An aspartate on a surface helix sits at the heart of this site on the target, the secondary thiamine-phosphate synthase enzyme. The helix mixes acidic residues with small alanines, and beside it runs a strand with backbone available for pairing. The binder is a 64-residue minibinder. All structures and binding changes here come from computer predictions, not lab measurements.

Target sequence: MKTHTAYLTFETQKRQEIIDITDEVEACRAAAGIREGFVLVSAMHISASVFVNDHEPGLWQDILQWLEQRIAPWSPDAYRHNAGTGEDNAAAHLRSLTVGHEVMVPVTAGRLDFGPWQRVFYGEWDGQRPKRVILKAMGE

Starting binder: QDFLEELDELRRRLFDQATTSASAAAALRRLAEYYRKNAPDGYYKNASHRRRFVTDEGVYDLYR

The two are predicted to dock like this:
Amino acid sequence: MKTHTAYLTFETQKRQEIIDITDEVEACRAAAGIREGFVLVSAMHISASVFVNDHEPGLWQDILQWLEQRIAPWSPDAYRHNAGTGEDNAAAHLRSLTVGHEVMVPVTAGRLDFGPWQRVFYGEWDGQRPKRVILKAMGE
Amino acid sequence: QDFLEELDELRRRLFDQATTSASAAAALRRLAEYYRKNAPDGYYKNASHRRRFVTDEGVYDLYR
């Protein structure tokens, strides 16, 4: 059993945005030297997500619009959490809860074992400050 | 799409050869450079993220 830990640290230019991190997941697998197993990819913040979807910029705008319009509008005065804590980011917590914060990517025959069109994304719902994603490879 | 297929092929080739944190970081830098230079308009809007790939072997800056 081999294990390897990597972190991505970054700061988004926009407060909300979607960033493809697939290459970094592959970098973690490669540095680990695993051929059969998994890579856990997990946002280390309750205001962000990790998810699998398509590398198509129009879709990223559709996702952001859907989150704003149908899931959790950015309306700081509308949320009990914001009033109770003095924060303005309750919407980011709800988006993170809805989308999820982690994925587990299979490794088969020395590759990330994706179906067609799958890539791994970091979803930032309250950014413009330092954030981390943990990458944990495990396998043979 | 030709661009995404070419990018995926380059990723496979580079990471077949990358066996350490340092060589994996070098591969990441080459992929970022390829994306920046070759992505169609509309595919690449956020070129200025400062990213770091951090392992127990080191801290590797991934500038675009």

At the start, the binder's two helices lie against the target helix. Binder R11 forms a salt bridge with that aspartate, target D23, while binder F15, A24, L28 and L31 supply the packing. The binder's strand pairs with the target's through backbone hydrogen bonds to target Y7 and T9. Each variant is made from the current lead, meaning the best design so far, and swap positions always refer to the binder.

The first variant swaps D to P at position 16, in the first helix, where the aspartate forms a salt bridge with target R111. The binder bearing it is predicted to underperform the starting design by a wide margin, and no reliable bound arrangement emerges. Proline removes the charge and a backbone hydrogen bond donor, so it probably costs both the bridge and some helical structure.

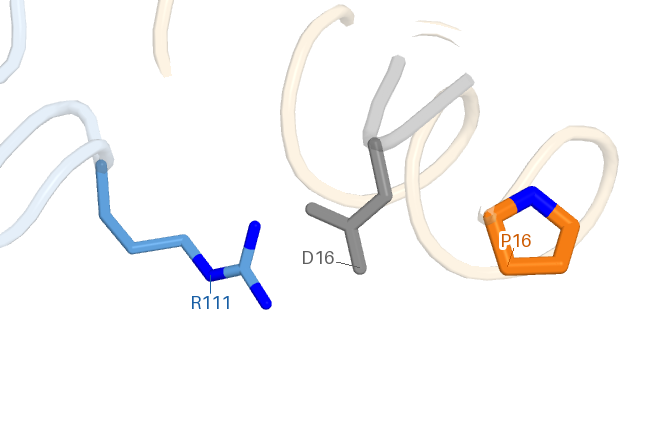
D to P at position 16, overlaid on the earlier pose, with the old side chain gray, the new one orange and target R111 blue. These views use one predicted model apiece and draw its polar contacts as dashes; the discussion ignores those that don't recur across predictions.

Next is Y to P at position 44, a loop site where tyrosine has no consistent target partner. This swap is predicted to favor binding, and the variant becomes the current lead. The proline rests against target W60, although binder H49 loses its contacts with target T12 and E17. Proline rings sit well on aromatic faces, and this one may also stiffen the loop.

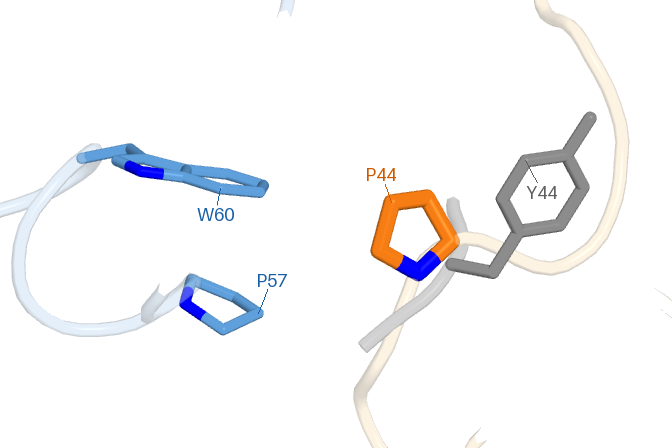
Y to P at position 44, with target P57 and W60.

With P44 carried forward, a variant combines A to M at position 24, R to Y at position 50 and R to Y at position 51. The alanine, in the second helix, touches target A27. On the binder strand, R50 grazes target T9, F10 and E11, while R51 lies against target F10, hydrogen bonds to the target D20 backbone and pairs with target E24. The prediction is strongly affinity-reducing, with no dependable placement. Losing the R51 network is a plausible cause, though it is not isolated.

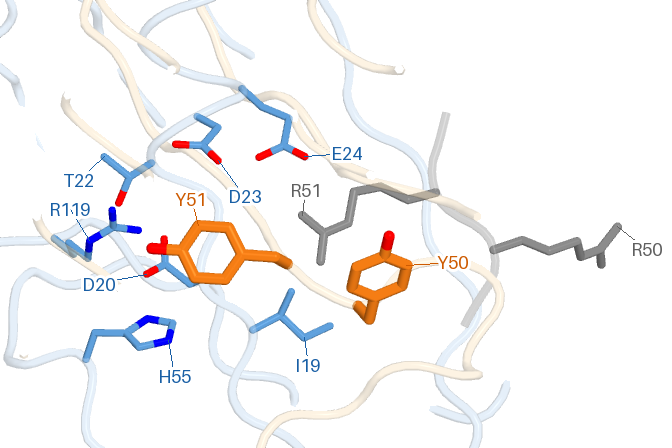
R to Y at positions 50 and 51, overlaid on the earlier pose, with target D20, D23 and E24.

Another takes R to K at position 11, H to Y at position 49 and R to V at position 51. In the current lead, R11 touches target D23 and bridges to target E26, H49 leans on target I19, and R51 reaches target D20 and E24. Affinity is estimated to be far lower than the current lead's. The lysine finds a salt bridge with target D23 and the tyrosine keeps target I19, but the valine offers only nonpolar contact with target L8 and F10. I suspect the missing polar bonds at position 51.

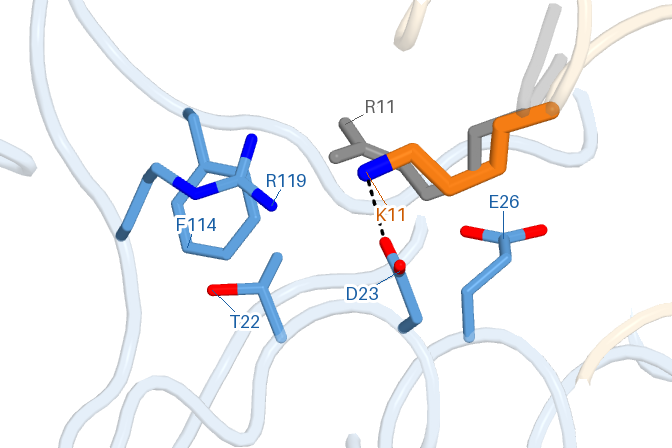
R to K at position 11, with target D23, E26 and R119.

Then come Y to E at position 43, R to D at position 50 and L to V at position 62. The loop tyrosine covers target H55 and P57, the arginine skims the target strand, and the leucine brushes target E24. The predicted binding outlook is strongly negative, and the binder's placement is uncertain. Giving up an aromatic contact while adding negative charge probably suits this acidic site poorly.

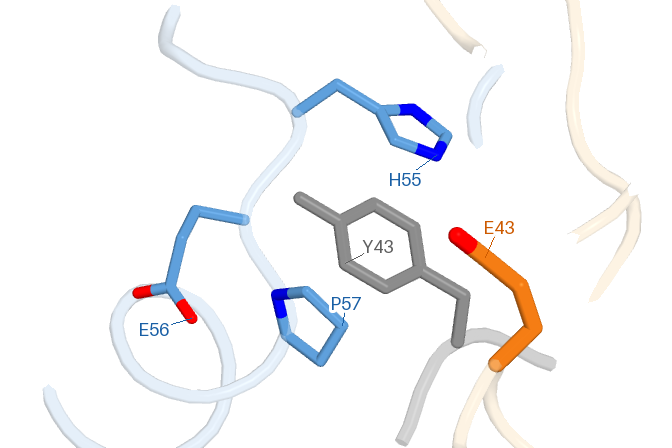
Y to E at position 43, overlaid on the earlier pose, with target H55, E56 and P57.

A single swap follows, R to I at position 52, where the binder backbone hydrogen bonds to that of target T9. This binder is predicted to fall far behind the current lead and has no well-defined docking. The contacts do not explain it, since isoleucine can make the same backbone bond.

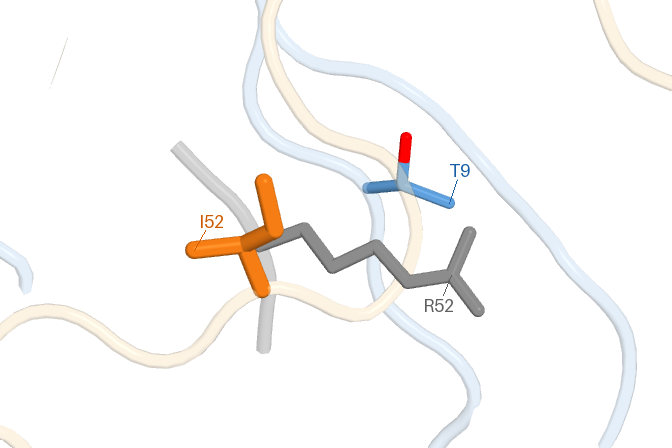
R to I at position 52, with target T9.

The next variant has Y to H at position 35, P to I at position 44 and H to N at position 49. The old residues touch target H55, W60 and I19 respectively, with the tyrosine also making a hydrogen bond. Together the swaps are predicted to strongly disfavor binding. Positions 35 and 44 lose steady contact, and the asparagine only skims target E17 and I19. The first helix also lets go of target H55 and its salt bridge to target R119, suggesting a wider loosening.

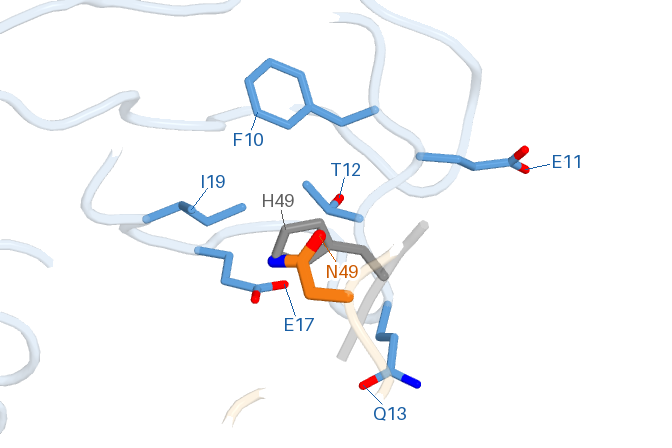
H to N at position 49, with target T12, E17 and I19.

Now take L to E at position 31, S to T at position 48 and F to S at position 53. The leucine lies against target D23, the serine has a backbone hydrogen bond with target Q13, and the phenylalanine nestles among target A6, L8 and A27. The set is modelled as sharply affinity-reducing, without a trustworthy complex. An acid beside target D23 and an emptied nonpolar pocket could each contribute.

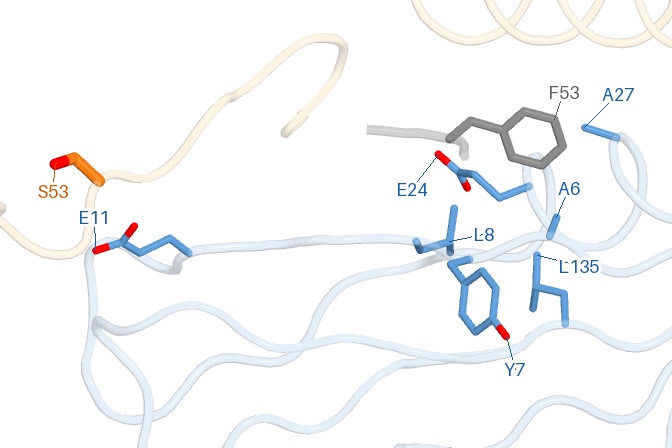
F to S at position 53, overlaid on the earlier pose, with target A6, L8 and A27.

Within the strand, a variant makes H to L at position 49, F to H at position 53 and V to M at position 54. The histidine touches target I19, the phenylalanine fills the pocket by target L8, and the valine packs and pairs with target Y7. Estimated affinity is much lower than the current lead's, and no clear binding mode appears. A polar ring may fit the pocket badly, but the other swaps could matter too.

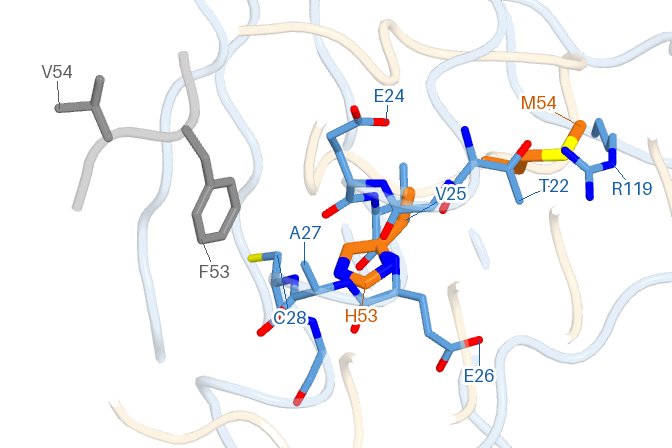
F to H at position 53 and V to M at position 54, overlaid on the earlier pose, with target E24, A27 and C28.

Next are L to E at position 28, R to W at position 50 and F to A at position 53. The leucine sits over target D23, E24 and A27, the arginine grazes the target strand, and the phenylalanine occupies its pocket. The computed outlook for binding is very negative, with no settled docking. Charge repulsion at position 28 and a cavity at 53 are both reasonable suspects.

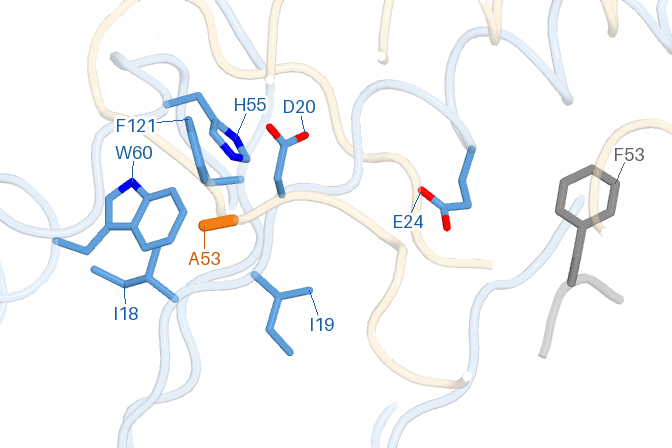
F to A at position 53, overlaid on the earlier pose, with target I19, D20 and E24.

Another combines Y to I at position 43, R to K at position 51 and T to Y at position 55. The tyrosine contacts target H55 and P57, the arginine target F10, D20 and E24, and the threonine target H4 and A6. The binder bearing these is predicted to greatly underperform the current lead and cannot be placed reliably. Lysine keeps the charge but lacks arginine's hydrogen bonding geometry, and tyrosine may crowd the strand's end.

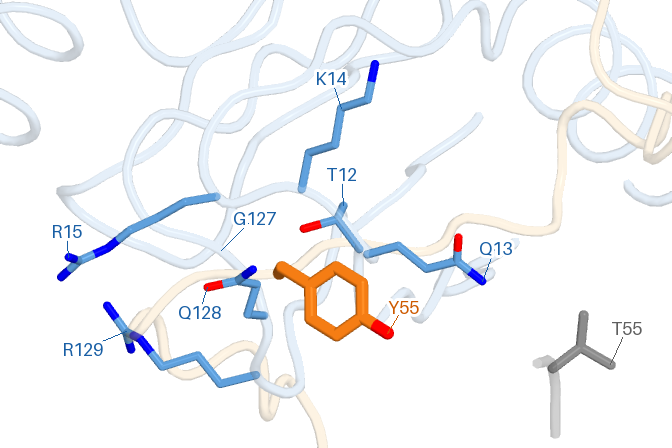
T to Y at position 55, overlaid on the earlier pose, with target T12, Q13 and K14.

F to R at position 53 comes alone, replacing the ring that meets target A6, L8 and A27. The swap is predicted to heavily disfavor binding, leaving the complex ill defined. Here the effect belongs to one position, and the likely reason is the cost of burying a charge in a nonpolar pocket.

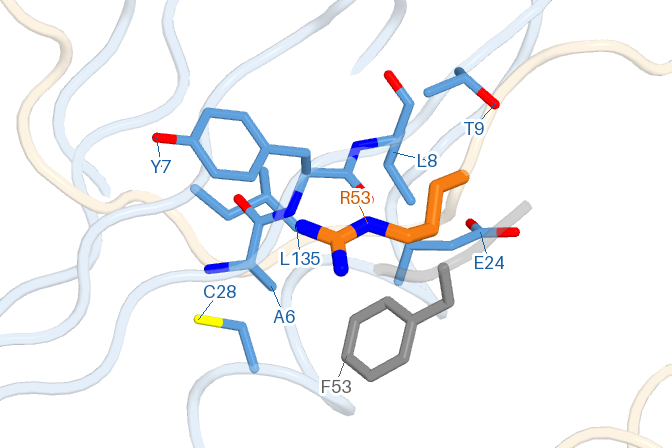
F to R at position 53, overlaid on the earlier pose, with target A6, L8 and C28.

The following variant has L to S at position 31, R to S at position 51 and T to N at position 55. The leucine touches target D23, the arginine bridges to target E24, and the threonine meets target H4 and A6. The prediction marks it as strongly affinity-reducing and gives no firm placement. The serines are probably too short to reach the old partners.

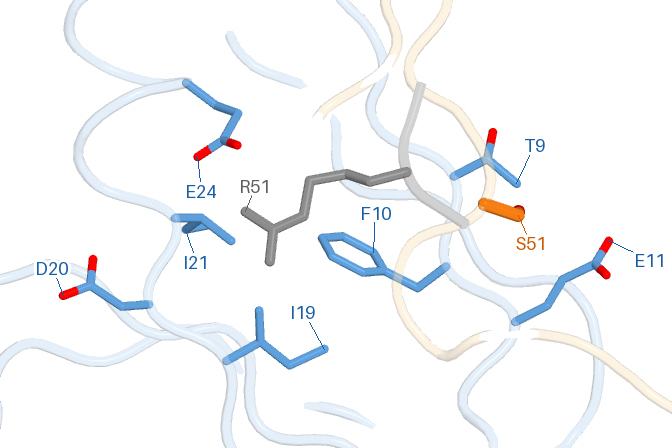
R to S at position 51, with target F10, D20 and E24.

Then come S to A at position 21, L to A at position 28 and P to Y at position 44. The serine brushes target H4 and A31, the leucine covers target D23, E24 and A27, and the proline meets target W60. Affinity is estimated to be far below the current lead's, with the docking unresolved. The starting design docks with tyrosine at 44, so that reversal seems insufficient as an explanation, and lost packing at 28 may add to it.

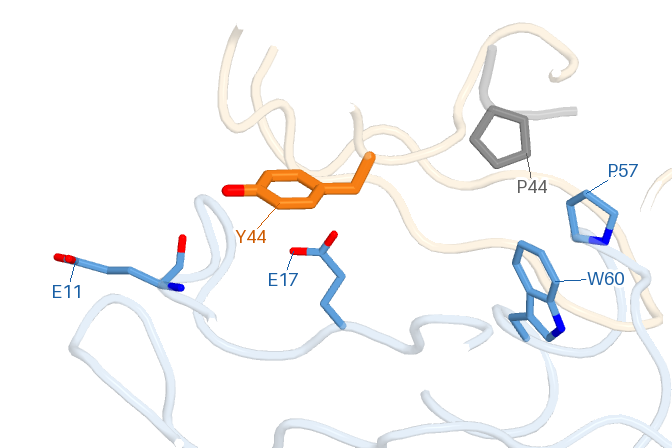
P to Y at position 44, overlaid on the earlier pose, with target P57 and W60.

Consider F to I at position 15, S to A at position 21 and S to G at position 48. The phenylalanine spans target E26, A27 and A30, the first serine grazes target H4 and A31, and the second bonds to target Q13. The predicted binding outlook is strongly negative. The isoleucine no longer reaches target A30, the alanine just brushes target A31, and the glycine keeps the backbone bond. Reduced packing and a floppier loop are possible causes, though the contact changes look modest for such a drop.

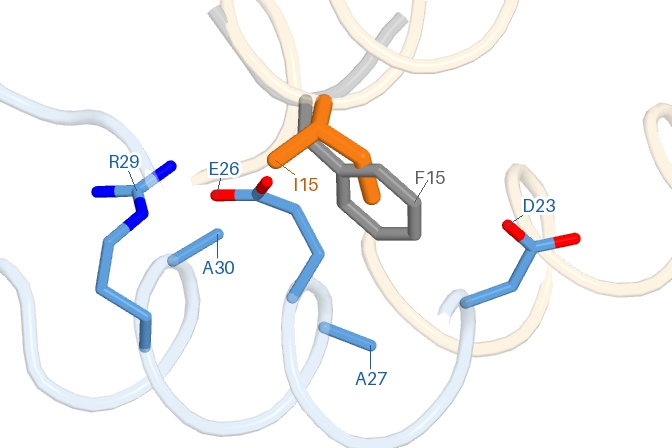
F to I at position 15, with target E26, A27 and A30.

F to Y at position 53 adds a hydroxyl to the ring lying among target A6, L8 and A27. This binder is predicted to underperform the current lead, though less severely than the arginine version. The tyrosine keeps those contacts and adds a hydrogen bond to the backbone of target C28. That bond presumably fails to repay the cost of stripping water from the hydroxyl.

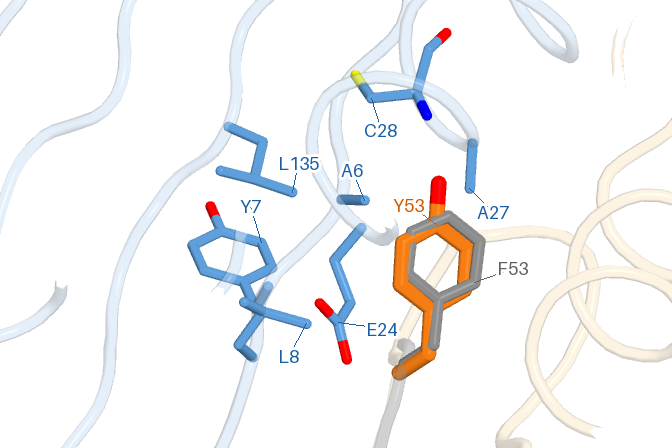
F to Y at position 53, with target A6, L8, A27 and C28.

Another variant combines A to F at position 24, R to I at position 52 and V to E at position 54. The alanine touches target A27, the arginine pairs with the target T9 backbone, and the valine packs and pairs with target Y7. These swaps are predicted to favor binding, and all three pass into the current lead. The phenylalanine spreads over target A27, A30 and A31, both backbone bonds survive, and the glutamate forms a salt bridge with target R132. Elsewhere, binder F15 trades target A30 for target D23, and binder R11 loses its bridge to target E26. Covering the alanines and adding a charge pair are plausible gains, but neither is isolated. The isoleucine fares very poorly alone, so its effect apparently depends on context.

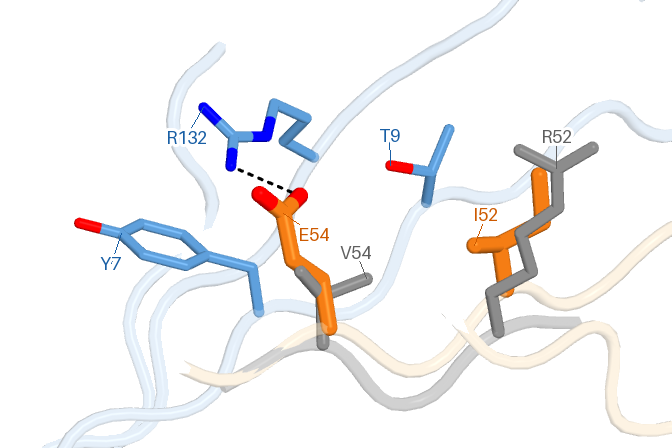
V to E at position 54 and R to I at position 52, with target Y7, T9 and R132.

On that background comes S to D at position 48, where the serine shares a backbone hydrogen bond with target Q13 and also bonds to target E17. The swap is computed to be strongly affinity-reducing, with no convincing bound arrangement. Aspartate probably turns the bond with target E17 into a repulsion.

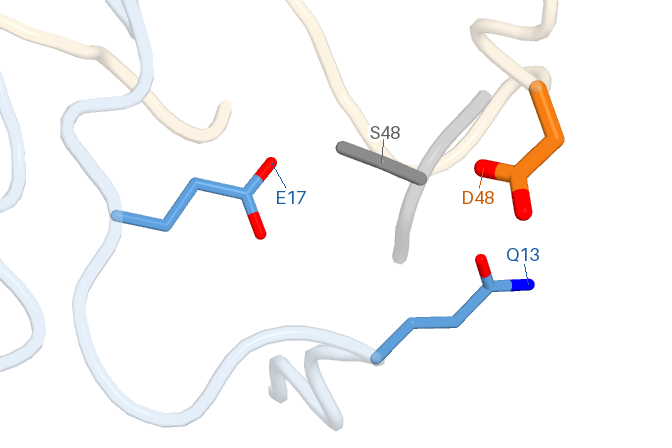
S to D at position 48, overlaid on the earlier pose, with target Q13 and E17.

A further variant joins E to R at position 6, F to V at position 15 and S to D at position 48. The glutamate has no regular target contact, the phenylalanine lies over target D23, E26 and A27, and the serine holds target Q13 and E17. Its estimated affinity is far lower than the current lead's, and its placement is unreliable. The aspartate produces a large drop alone, so the other swaps cannot be judged here.

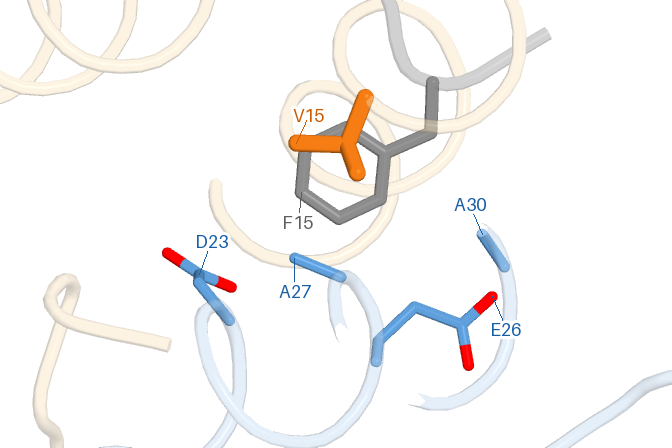
F to V at position 15, overlaid on the earlier pose, with target D23, E26 and A27.

The best design overall carries Y to P at position 44, A to F at position 24, R to I at position 52 and V to E at position 54. It is predicted to bind better than the start, with a confidently modelled interface.

Final binder: QDFLEELDELRRRLFDQATTSASFAAALRRLAEYYRKNAPDGYPKNASHRRIFETDEGVYDLYR

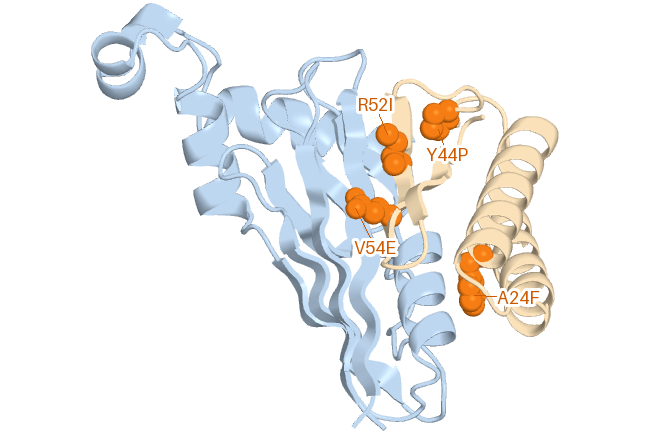
The whole final complex, with the target pale blue, the binder pale orange and side chains that differ from the start as orange spheres.

For this target, the predictions favor a binder strand paired along target Y7 to E11, with phenylalanine at position 53 against target A6 and L8. They also favor proline at 44 against target W60 and serine at 48 beside target E17. Those three side chain choices rest on single swaps. Combined swaps suggest, less firmly, arginine at 51 for target D20 and E24, glutamate at 54 for target R132, and histidine at 49 by target I19. They likewise point to large nonpolar side chains at 15, 24, 28 and 31 over the target helix, and tyrosines at 35 and 43 around target H55.

The predictions argue against proline at 16, polar or charged groups at 53, and acids facing the target's own acids, most clearly at 48 and possibly at 28 and 31. Arginine at 52 is best not traded for isoleucine on its own, even though its modelled contact runs only through the backbone.